# Interface mutations in a minibinder against Msr2723

The target was the Msr2723 protein from Hyphomicrobiales, or possibly one domain of it. Its site combined helices and loops, with nonpolar side chains beside charged groups and accessible backbone.

Target sequence: MDRGPKKVAEPRPAPWRKRRNPMKQFHCGSLVPGCEWHTRADEEAEVMRRAVEHMRETHGETTIRETMIEAIRSRIEKVRDAA

Starting minibinder, 94 residues: PSVLEKIRKFLDEMKGMMSEDSEKAAKAFLEKIDKASAEEAIEIYEEIKKEHGKVGVLLMGIVNILKEALENGEEIPEEAIKEIKEKLKKMIES

This is the structural model for those sequences.
């Protein structure tokens, strides 16, 4: 869900970029060596949902325990636009 | 870090995160890797993946560390395979 009220048209769609909070990202390889999967979303919760789905569907982790959730959460990072 | 250090760090991080699917695959792996080389361990993993379908992140991570080392031309010490066996046994038995 969009947390900001502003839905005004943008010059080039960067729909996740509203100058408020940076997007969040997760690189699966930071937890699972050799995995190249990653995702970005406006909210940490969406990144987590996608990461859990990836763990289940790609890696076969059918039981996602709190230890796995915390491992993923600790590796979610803010995306910063490099100058 | 060495291949051995990477394996130790990864297995320490996976402690307590093993699913039933990962545990089942790890047991099958342990039954087959006695005296296996790193290359043989990778082959065994691929065989298990075909048999079980979904094997979790534990074996995949181990094998990917081994694959990366071999692709880089590194020799994998016998201690690395021994460490994998010992730590997997402990994780399954606890």
């Amino acid at each position: 869900m969009d947390r900001g009220p502003k839905k005004v048209a943008e010059p080039r769609p960067a729909p996740w970029r509203k100058r408020r909070n940076p997007m969040k990202q997760f690189h699966c390889g930071s937890l699972v060596p050799g995995c190249e999967w990653h995702t970005r979303a406006d909210e940490e919760a969406e990144v987590m949902r996608r990461a859990v789905e990836h763990m289940r569907e790609t890696h076969g982790e059918t039981t996602i325990r709190e230890t796995m959730i915390e491992a993923i959460r600790s590796r979610i990072e803010k995306v910063r636009d490099a100058a | 870090p060495s291949v051995l250090e990477k394996i130790r760090k990864f297995l320490d991080e996976m402690k307590g995160m093993m699913s039933e699917d990962s545990e089942k695959a790890a047991k099958a792996f342990l039954e087959k890797i006695d005296k296996a080389s790193a290359e043989e361990a990778i082959e065994i993993y691929e065989e298990i993946k075909k048999e079980h379908g979904k094997v979790g992140v534990l074996l995949m991570g181990i094998v990917n560390i081994l694959k990366e080392a071999l692709e880089n031309g590194e020799e994998i010490p016998e201690e690395a395979i021994k460490e994998i066996k010992e730590k997997l046994k402990k994780m399954i038995e606890s």

In the starting design, binder helix 1 met target Leu31, Pro33 and Arg75, and the following loop reached target Glu61, Thr67, Met68 and Ala71. Binder helix 4 and the loop before it lay against target Val32 to Gly34 and His59 to Glu61. All structures and outcomes here were predicted rather than measured, and real binding may differ.

## Helix 1 and the interface loops

The first mutation, M17E, tended to leave predicted binding alone. Binder Met17, in the loop after helix 1, had rested against target Thr67, Met68 and Ala71, whereas glutamate reached only Thr67. Binder Gly16 also lost its backbone hydrogen bond to target Thr67. A new contact between binder Met60 and target Val32 may have offset these losses. The mutation was not kept.

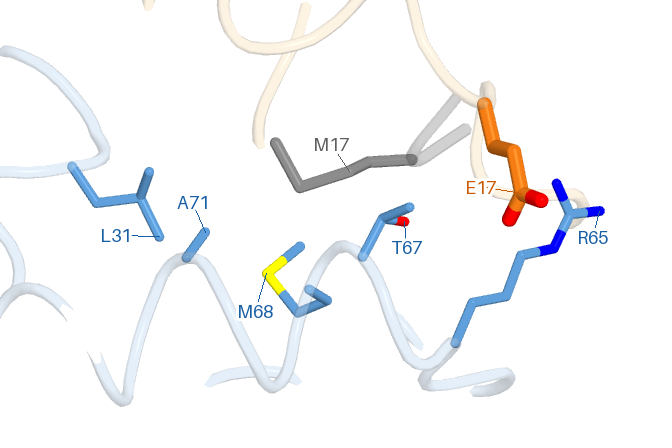
M17E beside target Thr67, Met68 and Ala71, with the old side chain in gray, the new one in orange and target residues in blue. In every panel, a dashed line is a polar contact in that particular model; the description keeps to bonds found in a majority of the models.

When M14Y was modelled in helix 1, it came out behind the running best. Methionine had packed against target Leu31, while tyrosine only grazed target Glu61, and binder Asn64 lost contact with target Gly34. The rigid ring probably could not settle where the flexible methionine had.

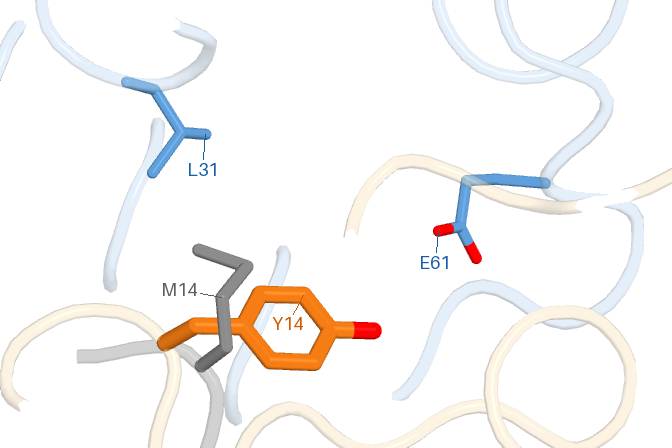
M14Y with target Leu31 and Glu61.

According to the prediction, the K54G variant bound far worse than the running best. Binder Lys54, in the loop before helix 4, had lain against target Gly60, which glycine hardly reached. Binder Met14 also parted from target Leu31. Removing the side chain probably cost packing and loosened the loop.

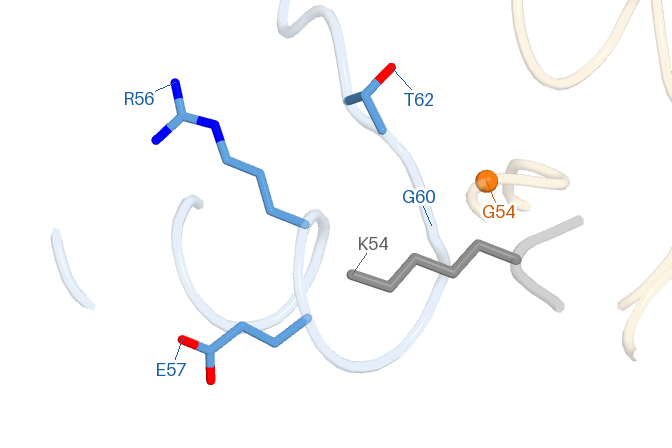
K54G with target Arg56, Glu57, Gly60 and Thr62.

Next came M18E, in the loop after helix 1, which tended to worsen predicted binding. Methionine had only brushed target Arg65, and glutamate formed a backbone hydrogen bond to it. That gain did not explain the decline.

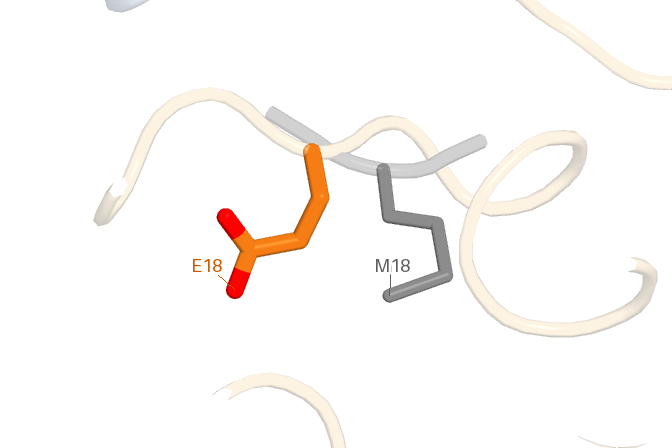
M18E on the binder, with no target residue close enough to be drawn.

Once E13D was introduced into helix 1, the variant was predicted to trail the running best. Both glutamate and aspartate formed a salt bridge with target Arg75. Aspartate is one methylene shorter, so it may have held the pairing in a less favorable geometry.

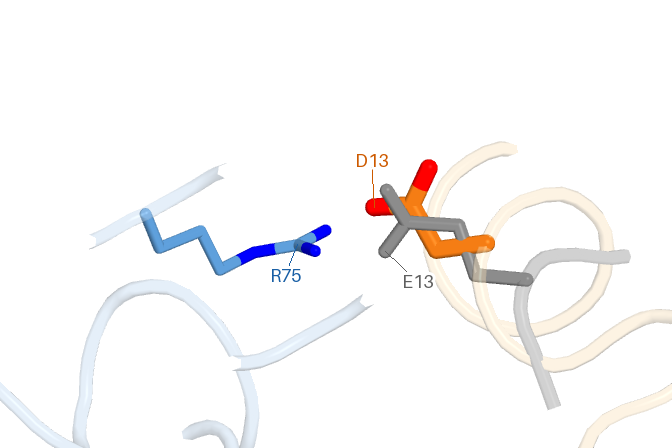
E13D with target Arg75.

The K54Q variant was computed to bind less well than the running best. Glutamine preserved the loop's contact with target Gly60 and added a hydrogen bond to the backbone of target Glu57. Together with the glycine result, this suggested that lysine's length or positive charge mattered near the acidic target residues Glu57 and Glu61.

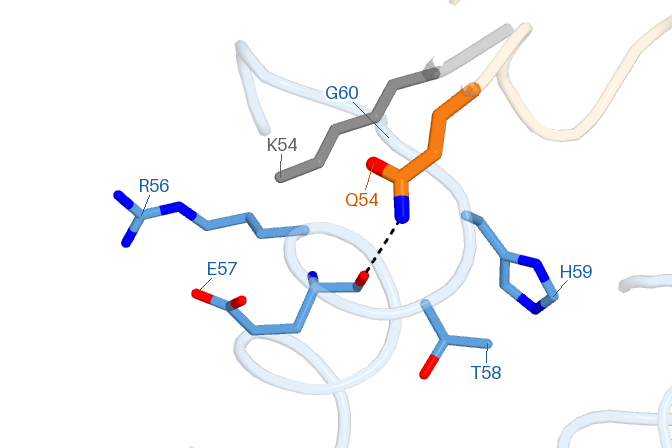
K54Q with the target stretch from Arg56 to Gly60.

In the same loop, G56Q tended to weaken modelled binding. Binder Gly56 had formed a backbone-to-backbone hydrogen bond with target His59, which glutamine scarcely touched. Binder Val55 picked up bonds to target Thr58 and His59, but binder Val57 lost its bond to target Glu61 and binder Met60 left His59. The loop seemed to have shifted, perhaps because its original shape needed glycine's backbone freedom.

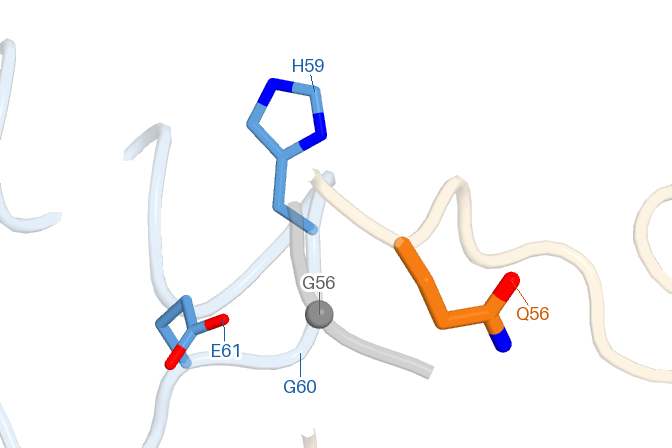
G56Q with target His59, Gly60 and Glu61.

When M17F was modelled in the loop after helix 1, it fell far behind the running best. Methionine had spanned target Thr67, Met68 and Ala71, but phenylalanine met only Met68. In this design, the ring apparently could not follow that surface as the flexible chain had.

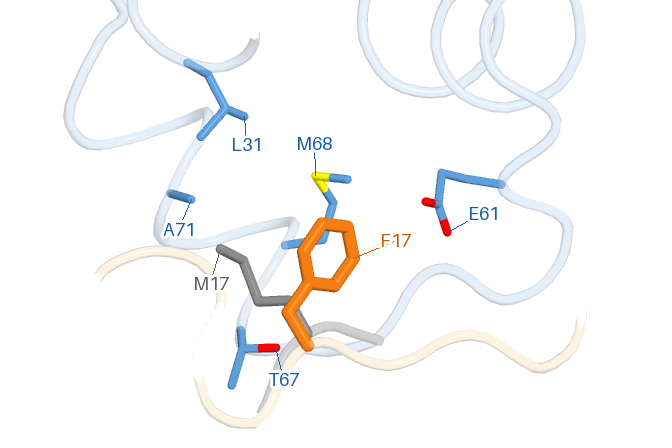
M17F with target Leu31, Thr67, Met68 and Ala71.

## Helix 4 and the loop leading into it

According to the prediction, the V57F variant bound far worse than the running best. Binder Val57 in helix 4 had nestled among target Val32, His59 and Glu61, with a backbone hydrogen bond to Glu61. The variant could not be placed reliably on the target, so its contacts were unknown. The ring was plausibly too large for the space.

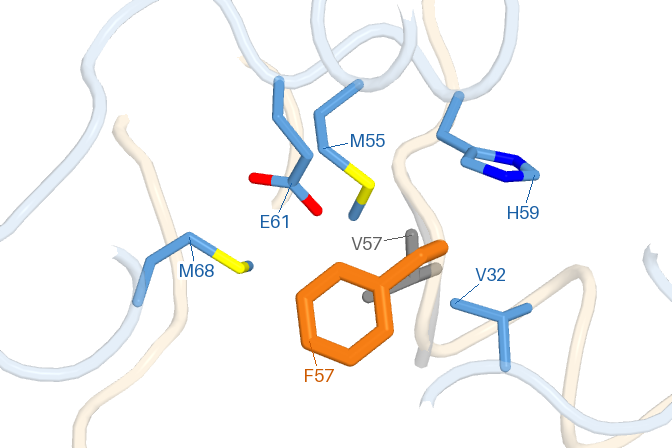
V57F with target Val32, Met55, His59, Glu61 and Met68.

The loop mutation V55H tended to worsen predicted binding sharply. Valine had made only marginal contact with target His59, and histidine was similarly peripheral to target His59 and Gly60. These contacts did not account for so large a loss, although valine's compact, branched shape may have supported the loop.

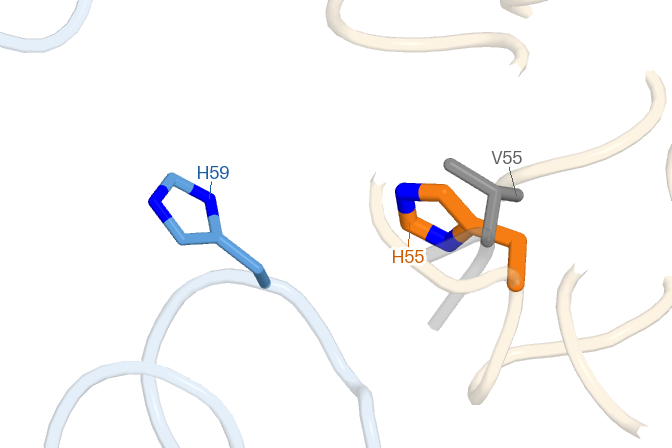
V55H with target His59.

With M60T in helix 4, the variant came out ahead of the running best in the prediction. Methionine had leaned on target His59, whereas threonine sat against target Val32. The shorter side chain may have suited that nonpolar surface while leaving more room around His59. M60T was carried forward.

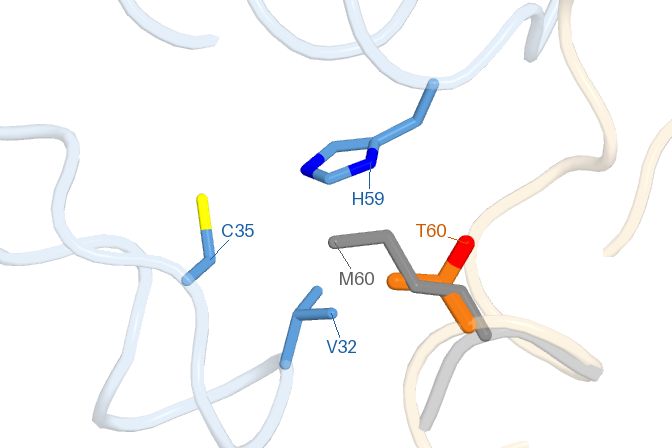
M60T with target Val32, Cys35 and His59.

The V57P variant was predicted to bind about as well as the running best, which now included M60T. Proline retained the packing against target Val32, His59 and Glu61. The backbone hydrogen bond to Glu61 disappeared, consistent with proline's lack of an amide hydrogen, as did binder Ser19's packing on that residue. Set beside V57F, this suggested that compact size mattered more than the bond. Valine was retained.

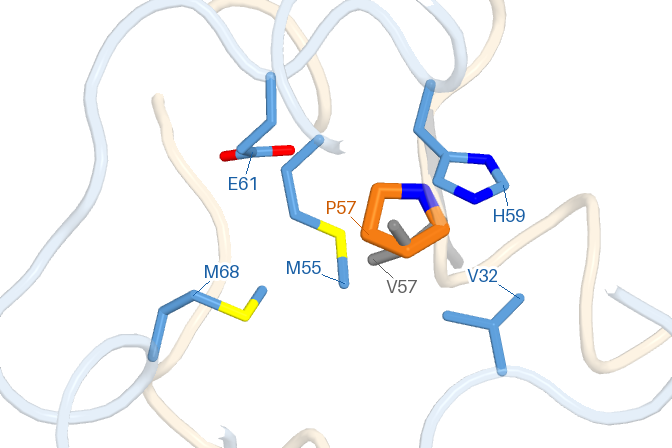
V57P with target Val32, Met55, His59, Glu61 and Met68.

Back in the loop, V55T tended to improve predicted binding. Threonine, like valine, only skimmed target His59, so the contacts offered no explanation. Unlike histidine, it preserves valine's branched shape, and its hydroxyl may have suited the loop's surroundings. V55T joined M60T in the running best.

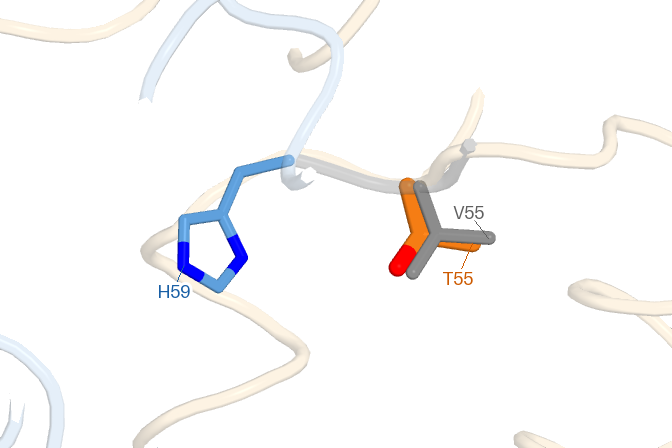
V55T with target His59.

When I65A was modelled in helix 4, it finished far behind the running best. Isoleucine had packed against target Pro33, which alanine barely reached. Binder Met14 also lost contact with target Leu31, and binder Lys54 lost the hydrogen bond and packing it had by then made with target Glu57. The larger nonpolar side chain probably helped seat the wider interface.

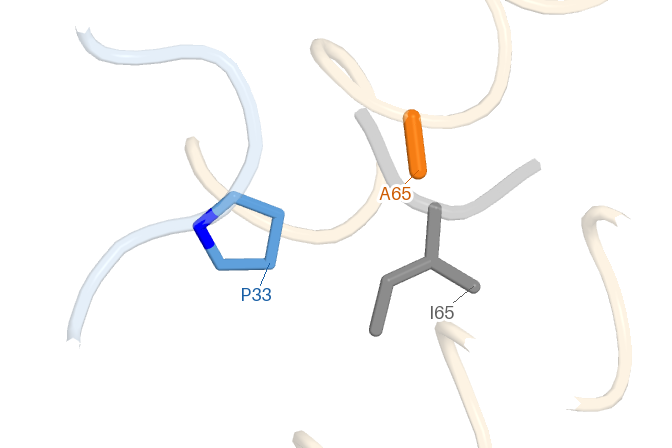
I65A with target Pro33.

## Helix 1 and its adjoining loop

According to the prediction, the F10K variant bound better than the running best. Phenylalanine in helix 1 had rested on target Pro33. Lysine kept that contact and added a hydrogen bond to the backbone of target Leu31, though it lay near the like charge of target Arg75.

Elsewhere, binder Met14 gained contact with target Val32, and binder Ser19 bonded to the backbone of target Thr62. Binder Gly16 switched its backbone bond from target Thr67 to Arg65, and binder Met17 lost target Ala71. Lysine's combination of a nonpolar stem and a hydrogen-bonding tip, along with these shifts, apparently outweighed any repulsion. F10K was carried forward.

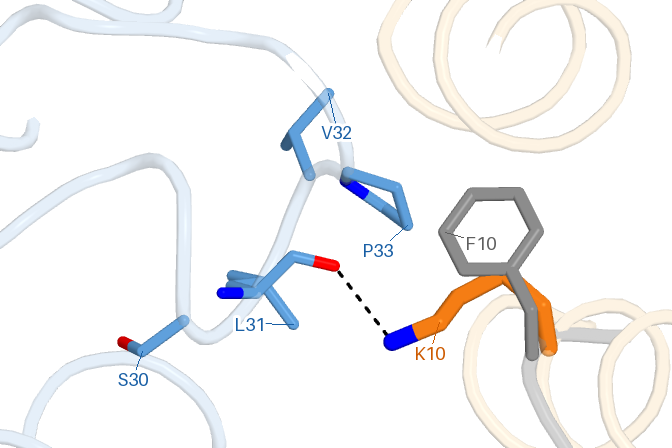
F10K with target Ser30, Leu31, Val32 and Pro33.

Repeated on this running best, M17F tended to leave predicted binding unchanged. Methionine now touched only target Thr67 and Met68, while phenylalanine also reached target Leu31 and Ala71. Binder Val57 lost contact with target Met68, possibly cancelling the gain, and methionine was retained. The contrast with the earlier large loss suggested that the intervening mutations had made the ring tolerable, although no variant isolated which was responsible.

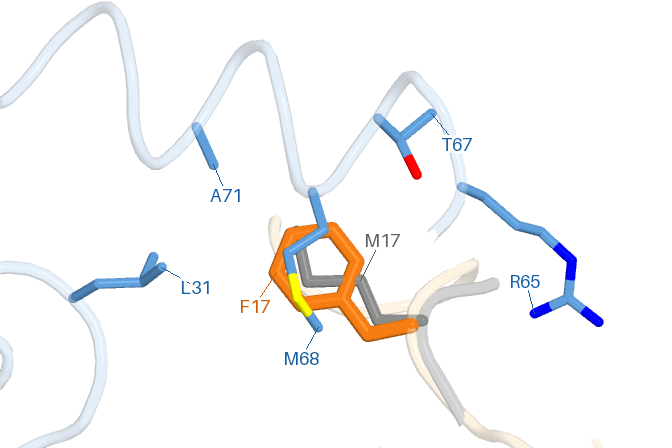
M17F with target Leu31, Arg65, Thr67, Met68 and Ala71.

## The complete interface

The overall best design carried F10K, V55T and M60T. It was predicted to bind far better than the starting design, and its interface was modelled with confidence.

Final sequence: PSVLEKIRKKLDEMKGMMSEDSEKAAKAFLEKIDKASAEEAIEIYEEIKKEHGKTGVLLTGIVNILKEALENGEEIPEEAIKEIKEKLKKMIES

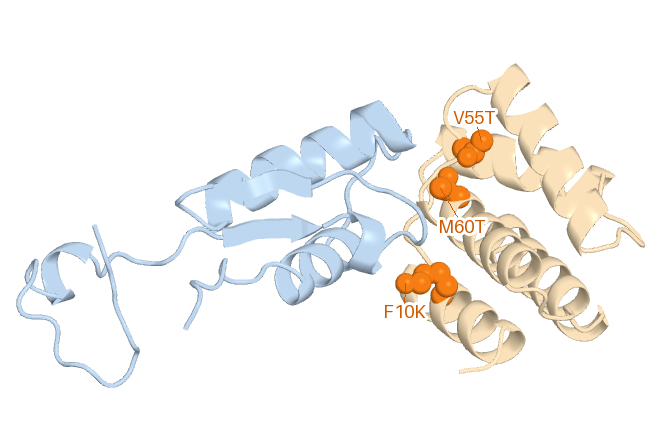
The final complex, with the target in pale blue, the binder in pale orange and the side chains that differ from the start as orange spheres.

Against target Leu31 to Pro33, the predictions favored a flexible methionine at binder position 14, a compact threonine at 60 and a substantial nonpolar side chain such as isoleucine at 65. At position 10 they preferred lysine, which could both pack and reach the target backbone. Opposite target Arg75, they favored glutamate over the shorter aspartate at binder position 13.

Along target Glu57 to Glu61, the predictions favored a binder segment of Lys54, a small branched Thr55, Gly56 and a compact valine or proline at 57. Binder Ser19, Ser22 and Asn64 supplied further hydrogen bonds but were never varied.

The predictions argued against aromatic rings at binder positions 14, 55 and 57, against truncation at 54 or 65, and against glutamine at 54 or 56 and glutamate at 18. At position 17, methionine was a safer choice than phenylalanine, whose effect depended on the surrounding design. Overall, they favored side chains sized to the surface and an undisturbed backbone pairing with target His59, and an added hydrogen bond alone did not ensure better predicted binding.